# Mutating an antibody against a DUF951 domain-containing protein

The target is a DUF951 domain-containing protein, or one domain of it. Its site combines positively charged loop and helix residues with nonpolar strand residues.

Target: MDVQVGDILLMKKPHPCGERQFSVGRVGMDFRIRCTGCGREVMIPRAKVERNIKKIFRNGEEVEKNPPKPSQDSSI

Starting antibody Fv: VH: QVQLVQSGAEVKKPGASVKVSCKASGYTFTDKYINWVRQAPGQGLEWMGDIDADDGIAQYDKKFQGRVTMTRDTSISTAYMELSRLRSDDTAVYYCARSQMISEEKFGMDVWGQGTTVTVSS VL: DIQMTQSPSFLSASVGDRVTITCRASQGISYSLAWYQQKPEKAPKRLIYAASNLSSGVPSRFSGSGSGTEFTLTISSLQPEDFATYYCQQPHTNYLTFGQGTKLEIK

Predicted complex (target, then binder):
Amino acid sequence: MDVQVGDILLMKKPHPCGERQFSVGRVGMDFRIRCTGCGREVMIPRAKVERNIKKIFRNGEEVEKNPPKPSQDSSI
Amino acid sequence: QVQLVQSGAEVKKPGASVKVSCKASGYTFTDKYINWVRQAPGQGLEWMGDIDADDGIAQYDKKFQGRVTMTRDTSISTAYMELSRLRSDDTAVYYCARSQMISEEKFGMDVWGQGTTVTVSS
Amino acid sequence: DIQMTQSPSFLSASVGDRVTITCRASQGISYSLAWYQQKPEKAPKRLIYAASNLSSGVPSRFSGSGSGTEFTLTISSLQPEDFATYYCQQPHTNYLTFGQGTKLEIK
């Protein structure tokens, strides 16, 4: 799944404060994400985060969670 | 106030199937996961799998893959677990349990049903 | 998958004793560890979440500690109602696992 630092994640499940949107501060084997409603940060394993993503927003626009790969080069 | 209420005890023969229900109340059912955990007589707790109550997508422990199906009906806030091709060693108490949200995955299972005894005997 | 190993499997103690139960994960799980109490013919009850936080309504004599691969549950002064079986559980991965249990009996 293509998640980048700075993305806003709309999650399938709400944070306890009621907010469903989280900003991504770090990616890797664990993600650091921050609830946009209350500001609480959590470290969550990649697999758990990816299971719970409904939509990804980048620069204010929705992006595909699993974009097609027209070539082998992920740097493009 | 938050409550999970399970269906009653079942007696089955080997080779049959059993379907256990778990009705939730006191919270927004689609906001949580429902886990299924069993406990054979005198034994420990064994996680079978879970289901996202909103989208209905389940994940199963490898041991039960191919024999278990977890479903839910959001209109009545009810989760189901069906175990097929029953064997005598499937005799156990089957629990449903609510797990925390993504941001609280470290919390485990905060609310448990009362358990459903399934006896598999010839 | 992550294996959870508890020790001891069986513990005999007296009212008023301080007891410690340990749980070891086969891989690092950070602070993602829960403890459950189960009395005979009852559903488990969560005592501790995120290694060290008490669930609502759990007496302060219960405490949890640890991170990574080694965790402890401590009961500072046993009460008659604390005789039960205790389980640790990792909710760190999408495939949850329990320890084998520790049965705490009256001496």

Binder residues are marked HC (heavy chain) or LC (light chain) and numbered sequentially along each chain; unmarked residues are the target's. All structures and binding outcomes here are computed, with none measured in an experiment. Each variant is made from, and compared with, the best design so far, called the reference.

## 1. LC His92 to Tyr

Problem: LC His92, in CDR-L3, rests against target Pro45. How does tyrosine compare?

Solution: The mutation is predicted to be helpful, and this variant becomes the reference. Tyrosine keeps the Pro45 contact and adds a hydrogen bond to Asp30. Its larger ring or longer reach may explain the gain.

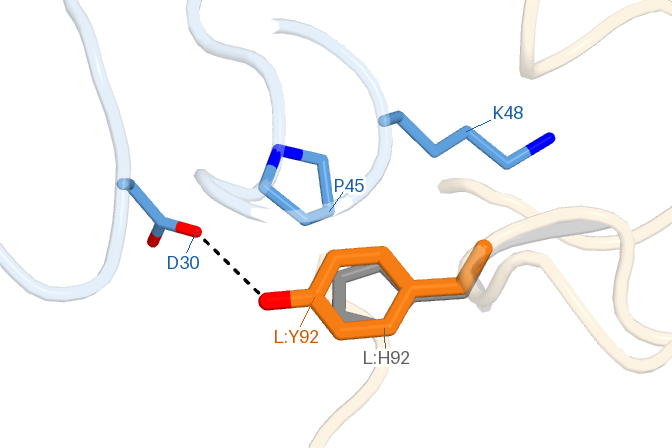
LC His92 (gray) to Tyr (orange), with target Asp30, Pro45 and Lys48 in blue. Dashes in these pictures mark polar contacts in a single prediction; the discussion ignores those that don't recur across predictions.

## 2. HC Asp52 to Leu

Problem: HC Asp52, in CDR-H2, forms a salt bridge with Lys13. What happens with leucine?

Solution: Leucine is predicted to be very harmful and is dropped. The variant has no reliable placement on the target, probably because a nonpolar side chain cannot pair with lysine's charge.

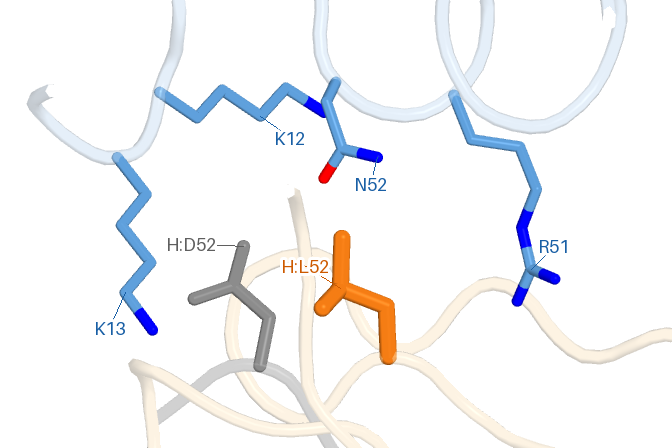
HC Asp52 to Leu, with target Lys12, Lys13, Arg51 and Asn52.

## 3. LC Asn94 to Asp

Problem: In CDR-L3, LC Asn94 hydrogen-bonds to the Ala47 backbone and touches Lys48 and Arg51. How does aspartate fare?

Solution: This swap is predicted to be harmful, so asparagine stays. The modelled complex is too uncertain to assign contacts. Aspartate has a similar shape, but likely lacks the hydrogen-bond donor that the target backbone needs.

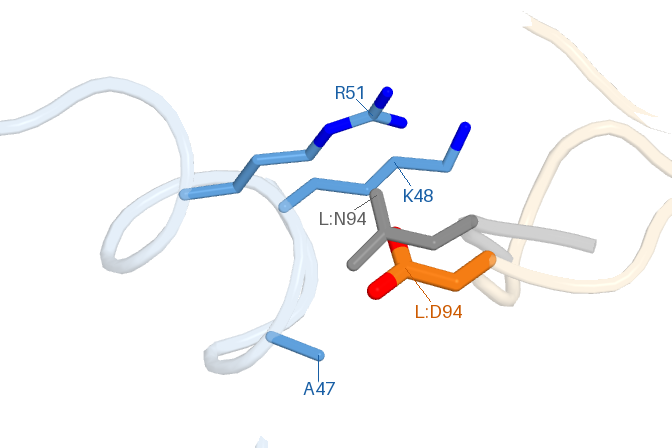
LC Asn94 to Asp, beside target Ala47, Lys48 and Arg51.

## 4. HC Asp52 to Gln

Problem: HC Asp52 pairs with Lys13. What follows from placing polar, uncharged glutamine there?

Solution: The prediction is very harmful, and the reference stands. No dependable binding arrangement emerges. Together with the leucine result, this suggests that the position needs negative charge, perhaps on a short side chain.

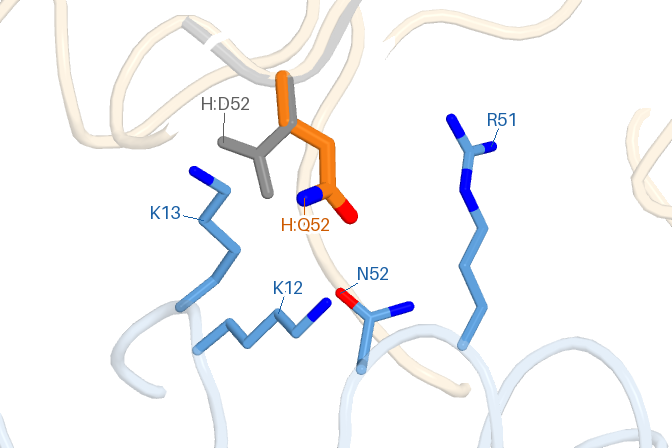
HC Asp52 to Gln, overlaid on the reference pose, with target Lys12, Lys13, Arg51 and Asn52.

## 5. HC Glu105 to Leu

Problem: HC Glu105, in CDR-H3, lies against Ile44 and Lys48. How does leucine suit this mixed surface?

Solution: It is predicted to be harmful and is not kept. Its contacts cannot be read with confidence. Leucine might suit Ile44, but negative charge near Lys48 may matter more.

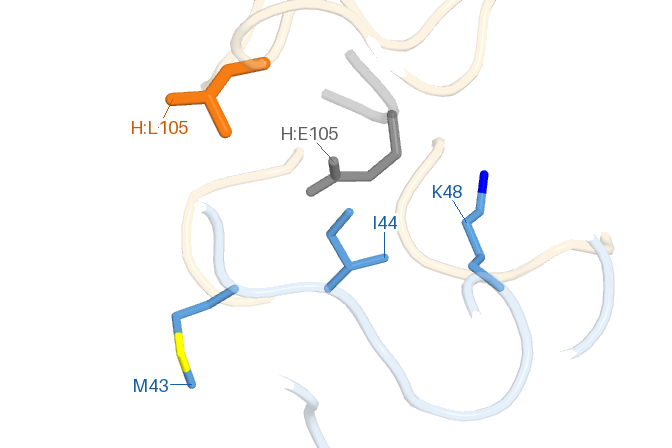
HC Glu105 to Leu, overlaid on the reference pose, with target Met43, Ile44 and Lys48.

## 6. LC Thr93 to Ser

Problem: The backbone of LC Thr93, in CDR-L3, hydrogen-bonds to Lys48. What does serine, one methyl group smaller, do?

Solution: Serine is predicted to be harmless but no better, so threonine stays. It only grazes Lys48. HC Met101 gains contact with Arg51 and LC Asn94 with Ala47, while HC Glu104 leaves Pro16 and HC Glu105 leaves Lys48. These shifts may cancel.

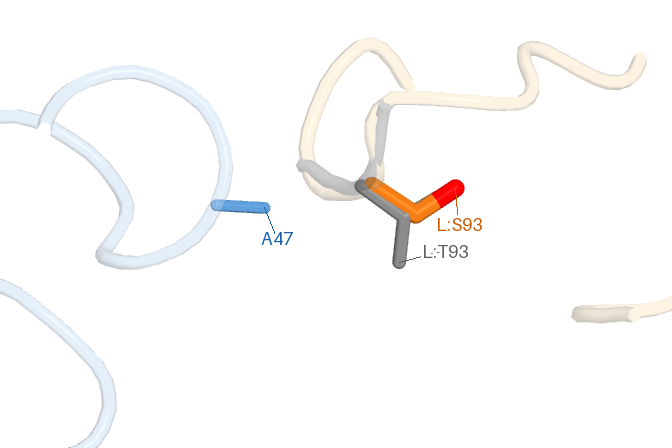
LC Thr93 to Ser, with the reference binder overlaid on the new pose, beside target Ala47.

## 7. HC Met101 to Gly

Problem: HC Met101, in CDR-H3, just brushes Asn52. What if glycine removes its side chain?

Solution: The predicted effect is neutral, leaving the reference unchanged. Glycine scarcely reaches Lys13, and LC Tyr92 loses its bond to Asp30. Neither the methionine nor that bond appears essential.

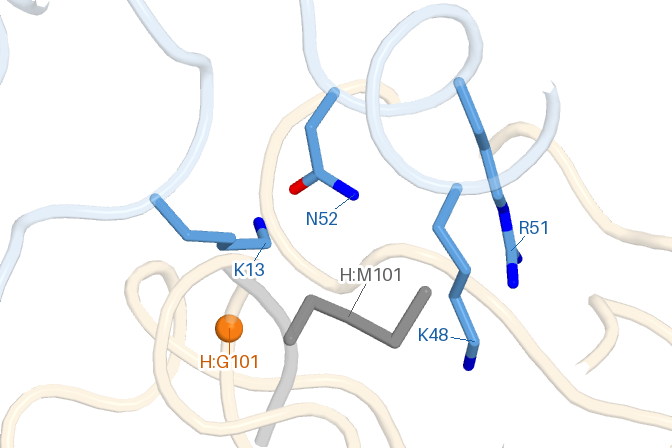
HC Met101 to Gly, with target Lys13, Lys48, Arg51 and Asn52.

## 8. HC Asp54 to Gln

Problem: HC Asp54, in CDR-H2, makes only marginal contact with Lys12 and Lys13. How does glutamine compare?

Solution: Glutamine is predicted to be harmful and is set aside. The binder's placement becomes uncertain. Charges attract over a distance, so aspartate may help near these lysines without a direct salt bridge.

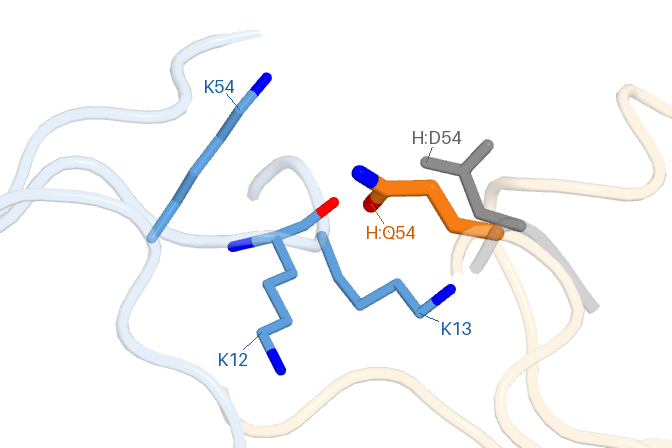
HC Asp54 to Gln, near target Lys12, Lys13 and Lys54.

## 9. HC Thr30 to Glu

Problem: HC Thr30, in CDR-H1, hydrogen-bonds to Lys13 through its backbone. What does glutamate bring?

Solution: Predicted binding is about the same, and threonine is retained. The bond survives, presumably because it needs no particular side chain. Losing the LC Tyr92 bond to Asp30, and the contacts of HC Glu104 with Pro16 and HC Glu105 with Lys48, has little net effect.

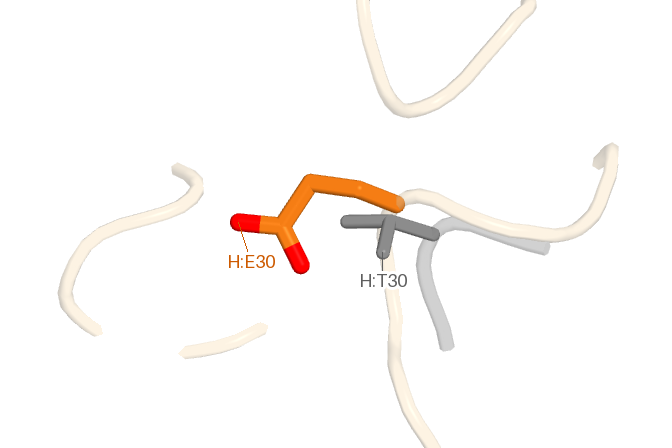
HC Thr30 to Glu, with no target residue close enough to draw.

## 10. HC Asp54 to Glu

Problem: HC Asp54 sits at the fringe of Lys12 and Lys13. What comes of lengthening it to glutamate?

Solution: The longer acid is predicted to be harmless, without displacing the reference. It forms a salt bridge with Lys13, yet gains nothing overall. Given the glutamine result, charge seems more important here than direct contact.

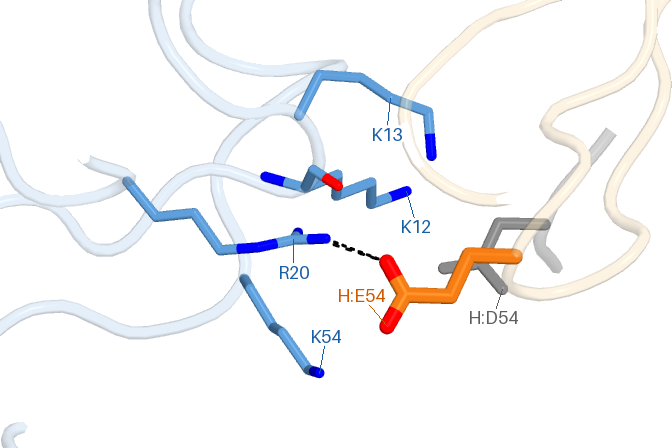
HC Asp54 to Glu, with target Lys12, Lys13, Arg20 and Lys54.

## 11. HC Met101 to Phe

Problem: HC Met101 hardly touches Asn52. How does a phenylalanine ring fare?

Solution: The ring is predicted to be neutral and is not adopted. It nestles against Met11, Ile44, Lys48, Val49 and Asn52, but HC Ile102 loses Ile44 and Asn52, and HC Glu104 loses Pro16. The new packing probably just replaces what its neighbours supplied.

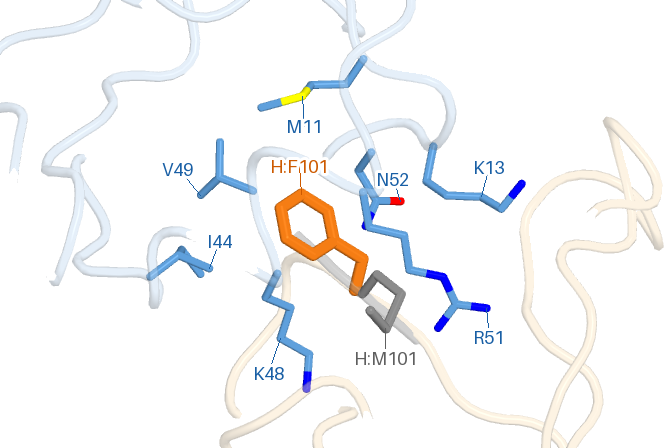
HC Met101 to Phe, among target residues including Met11, Ile44, Lys48, Val49 and Asn52.

## 12. LC Asn94 to Tyr

Problem: LC Asn94 bonds to the Ala47 backbone while lying against Lys48 and Arg51. What is the effect of tyrosine?

Solution: Tyrosine is predicted to be very harmful and is discarded. No trustworthy pose results. The ring may be too bulky and, like aspartate, may fail to reproduce the amide's hydrogen bond.

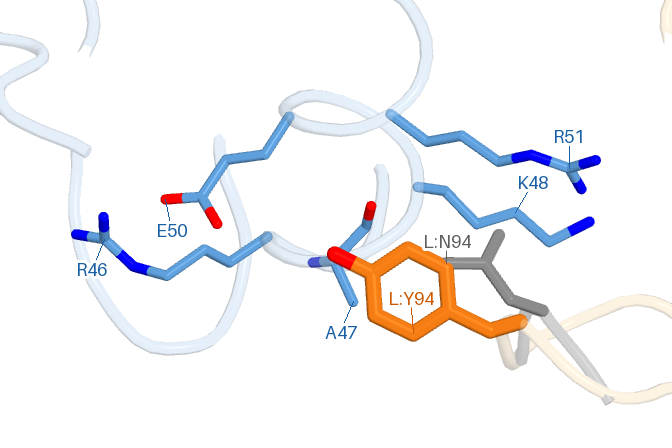
LC Asn94 to Tyr, overlaid on the reference pose, with target Arg46, Ala47, Lys48, Glu50 and Arg51.

## 13. HC Thr30 to Ile

Problem: HC Thr30 has a backbone bond to Lys13. What happens with nonpolar isoleucine?

Solution: This mutation is predicted to be harmless, and the reference holds. The bond persists, again suggesting that the side chain matters little. HC Glu104 trades its Pro16 contact for a salt bridge with Arg40, and HC Glu105 leaves Lys48.

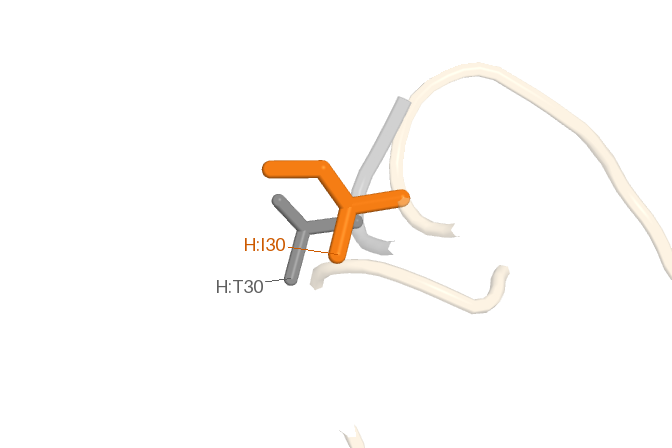
HC Thr30 to Ile, with no target residue near enough to show.

## 14. LC Pro91 to Glu

Problem: LC Pro91, in CDR-L3, hydrogen-bonds to Lys48 through its backbone. How does glutamate compare?

Solution: Predicted to be helpful, glutamate joins LC Tyr92 in the reference. It keeps the bond and also lies against Lys48. HC Gln100 now bonds to the Pro14 backbone, HC Ser103 meets Pro16, and HC Glu104 moves from Pro16 to Val42, while HC Ile102 leaves Ile44 and HC Glu105 leaves Lys48. Negative charge near the lysine, or a freer backbone, could explain the gain.

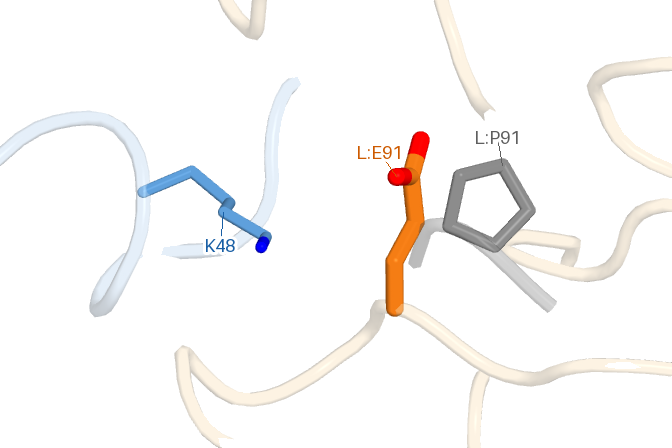
LC Pro91 to Glu, beside target Lys48.

## 15. HC Lys32 to Trp

Problem: HC Lys32, in CDR-H1, only skims Lys13. What does tryptophan do there?

Solution: Tryptophan is predicted to be helpful and is carried forward. It too barely reaches Lys13. HC Ile102 gains contact with Lys13, while HC Gln100 loses its Pro14 bond and HC Phe107 leaves Ile44. These contacts do not explain the gain, though removing a positive charge near Lys13 may ease repulsion.

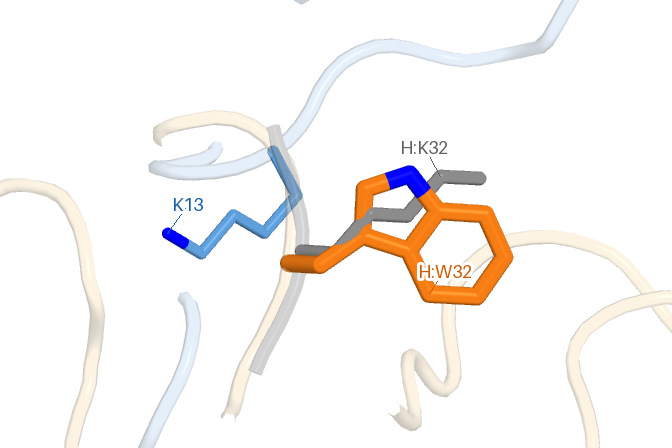
HC Lys32 to Trp, beside target Lys13.

## 16. HC Met101 to Gly

Problem: In the current reference, HC Met101 rests on Lys48. How does glycine fare in this setting?

Solution: Glycine is again predicted to be neutral, so methionine stays. It lightly touches Ile44 and Lys48. HC Ile102 gains Met11 and LC Glu91 forms a salt bridge with Lys48, perhaps offsetting the lost backbone bond from LC Thr93 to that lysine.

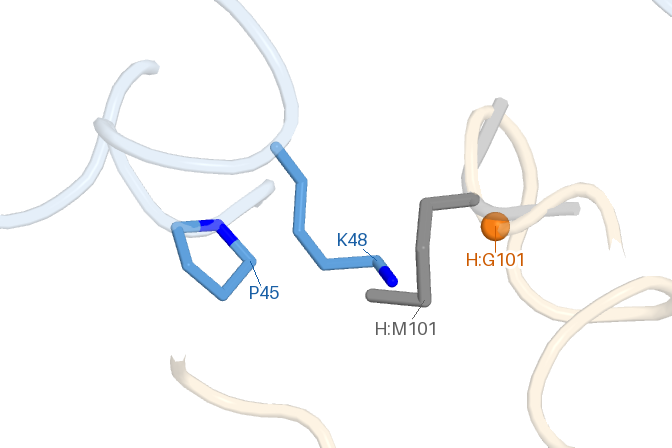
HC Met101 to Gly, with target Pro45 and Lys48.

## What this target wants

The best design is variant 15, carrying LC His92 to Tyr, LC Pro91 to Glu and HC Lys32 to Trp. It is predicted to bind far better than the start, with moderate confidence in the modelled interface.

Final design: VH: QVQLVQSGAEVKKPGASVKVSCKASGYTFTDWYINWVRQAPGQGLEWMGDIDADDGIAQYDKKFQGRVTMTRDTSISTAYMELSRLRSDDTAVYYCARSQMISEEKFGMDVWGQGTTVTVSS VL: DIQMTQSPSFLSASVGDRVTITCRASQGISYSLAWYQQKPEKAPKRLIYAASNLSSGVPSRFSGSGSGTEFTLTISSLQPEDFATYYCQQEYTNYLTFGQGTKLEIK

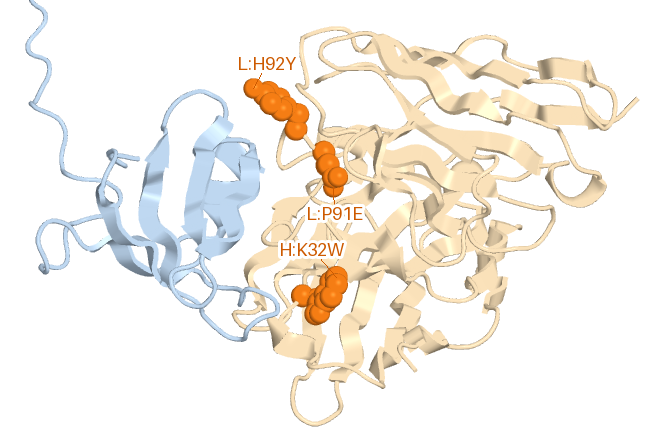
The final complex, with the target pale blue, the binder pale orange and the mutated side chains as orange spheres.

The predictions favor acids facing the target's positive charges. HC Asp52 pairs with Lys13, and nearby HC position 54 accepts aspartate or glutamate. Salt bridges also join HC Asp31 to Arg20, HC Asp50 to Arg51 and HC Asp55 to Lys12, while HC Tyr33 and HC Ile102 pack around Lys13 and Asn52, although no variant tests these positions.

Along Pro45 to Arg51, the predictions favor glutamate at LC position 91, tyrosine at LC position 92 and asparagine's small amide at LC position 94. Near Lys13, they prefer tryptophan to lysine at HC position 32. HC positions 30 and 101 tolerate varied side chains, and LC position 93 accepts serine.

The mutations to avoid are those that neutralize HC Asp52, HC Asp54 or HC Glu105, or put an acid or a bulky ring in place of LC Asn94.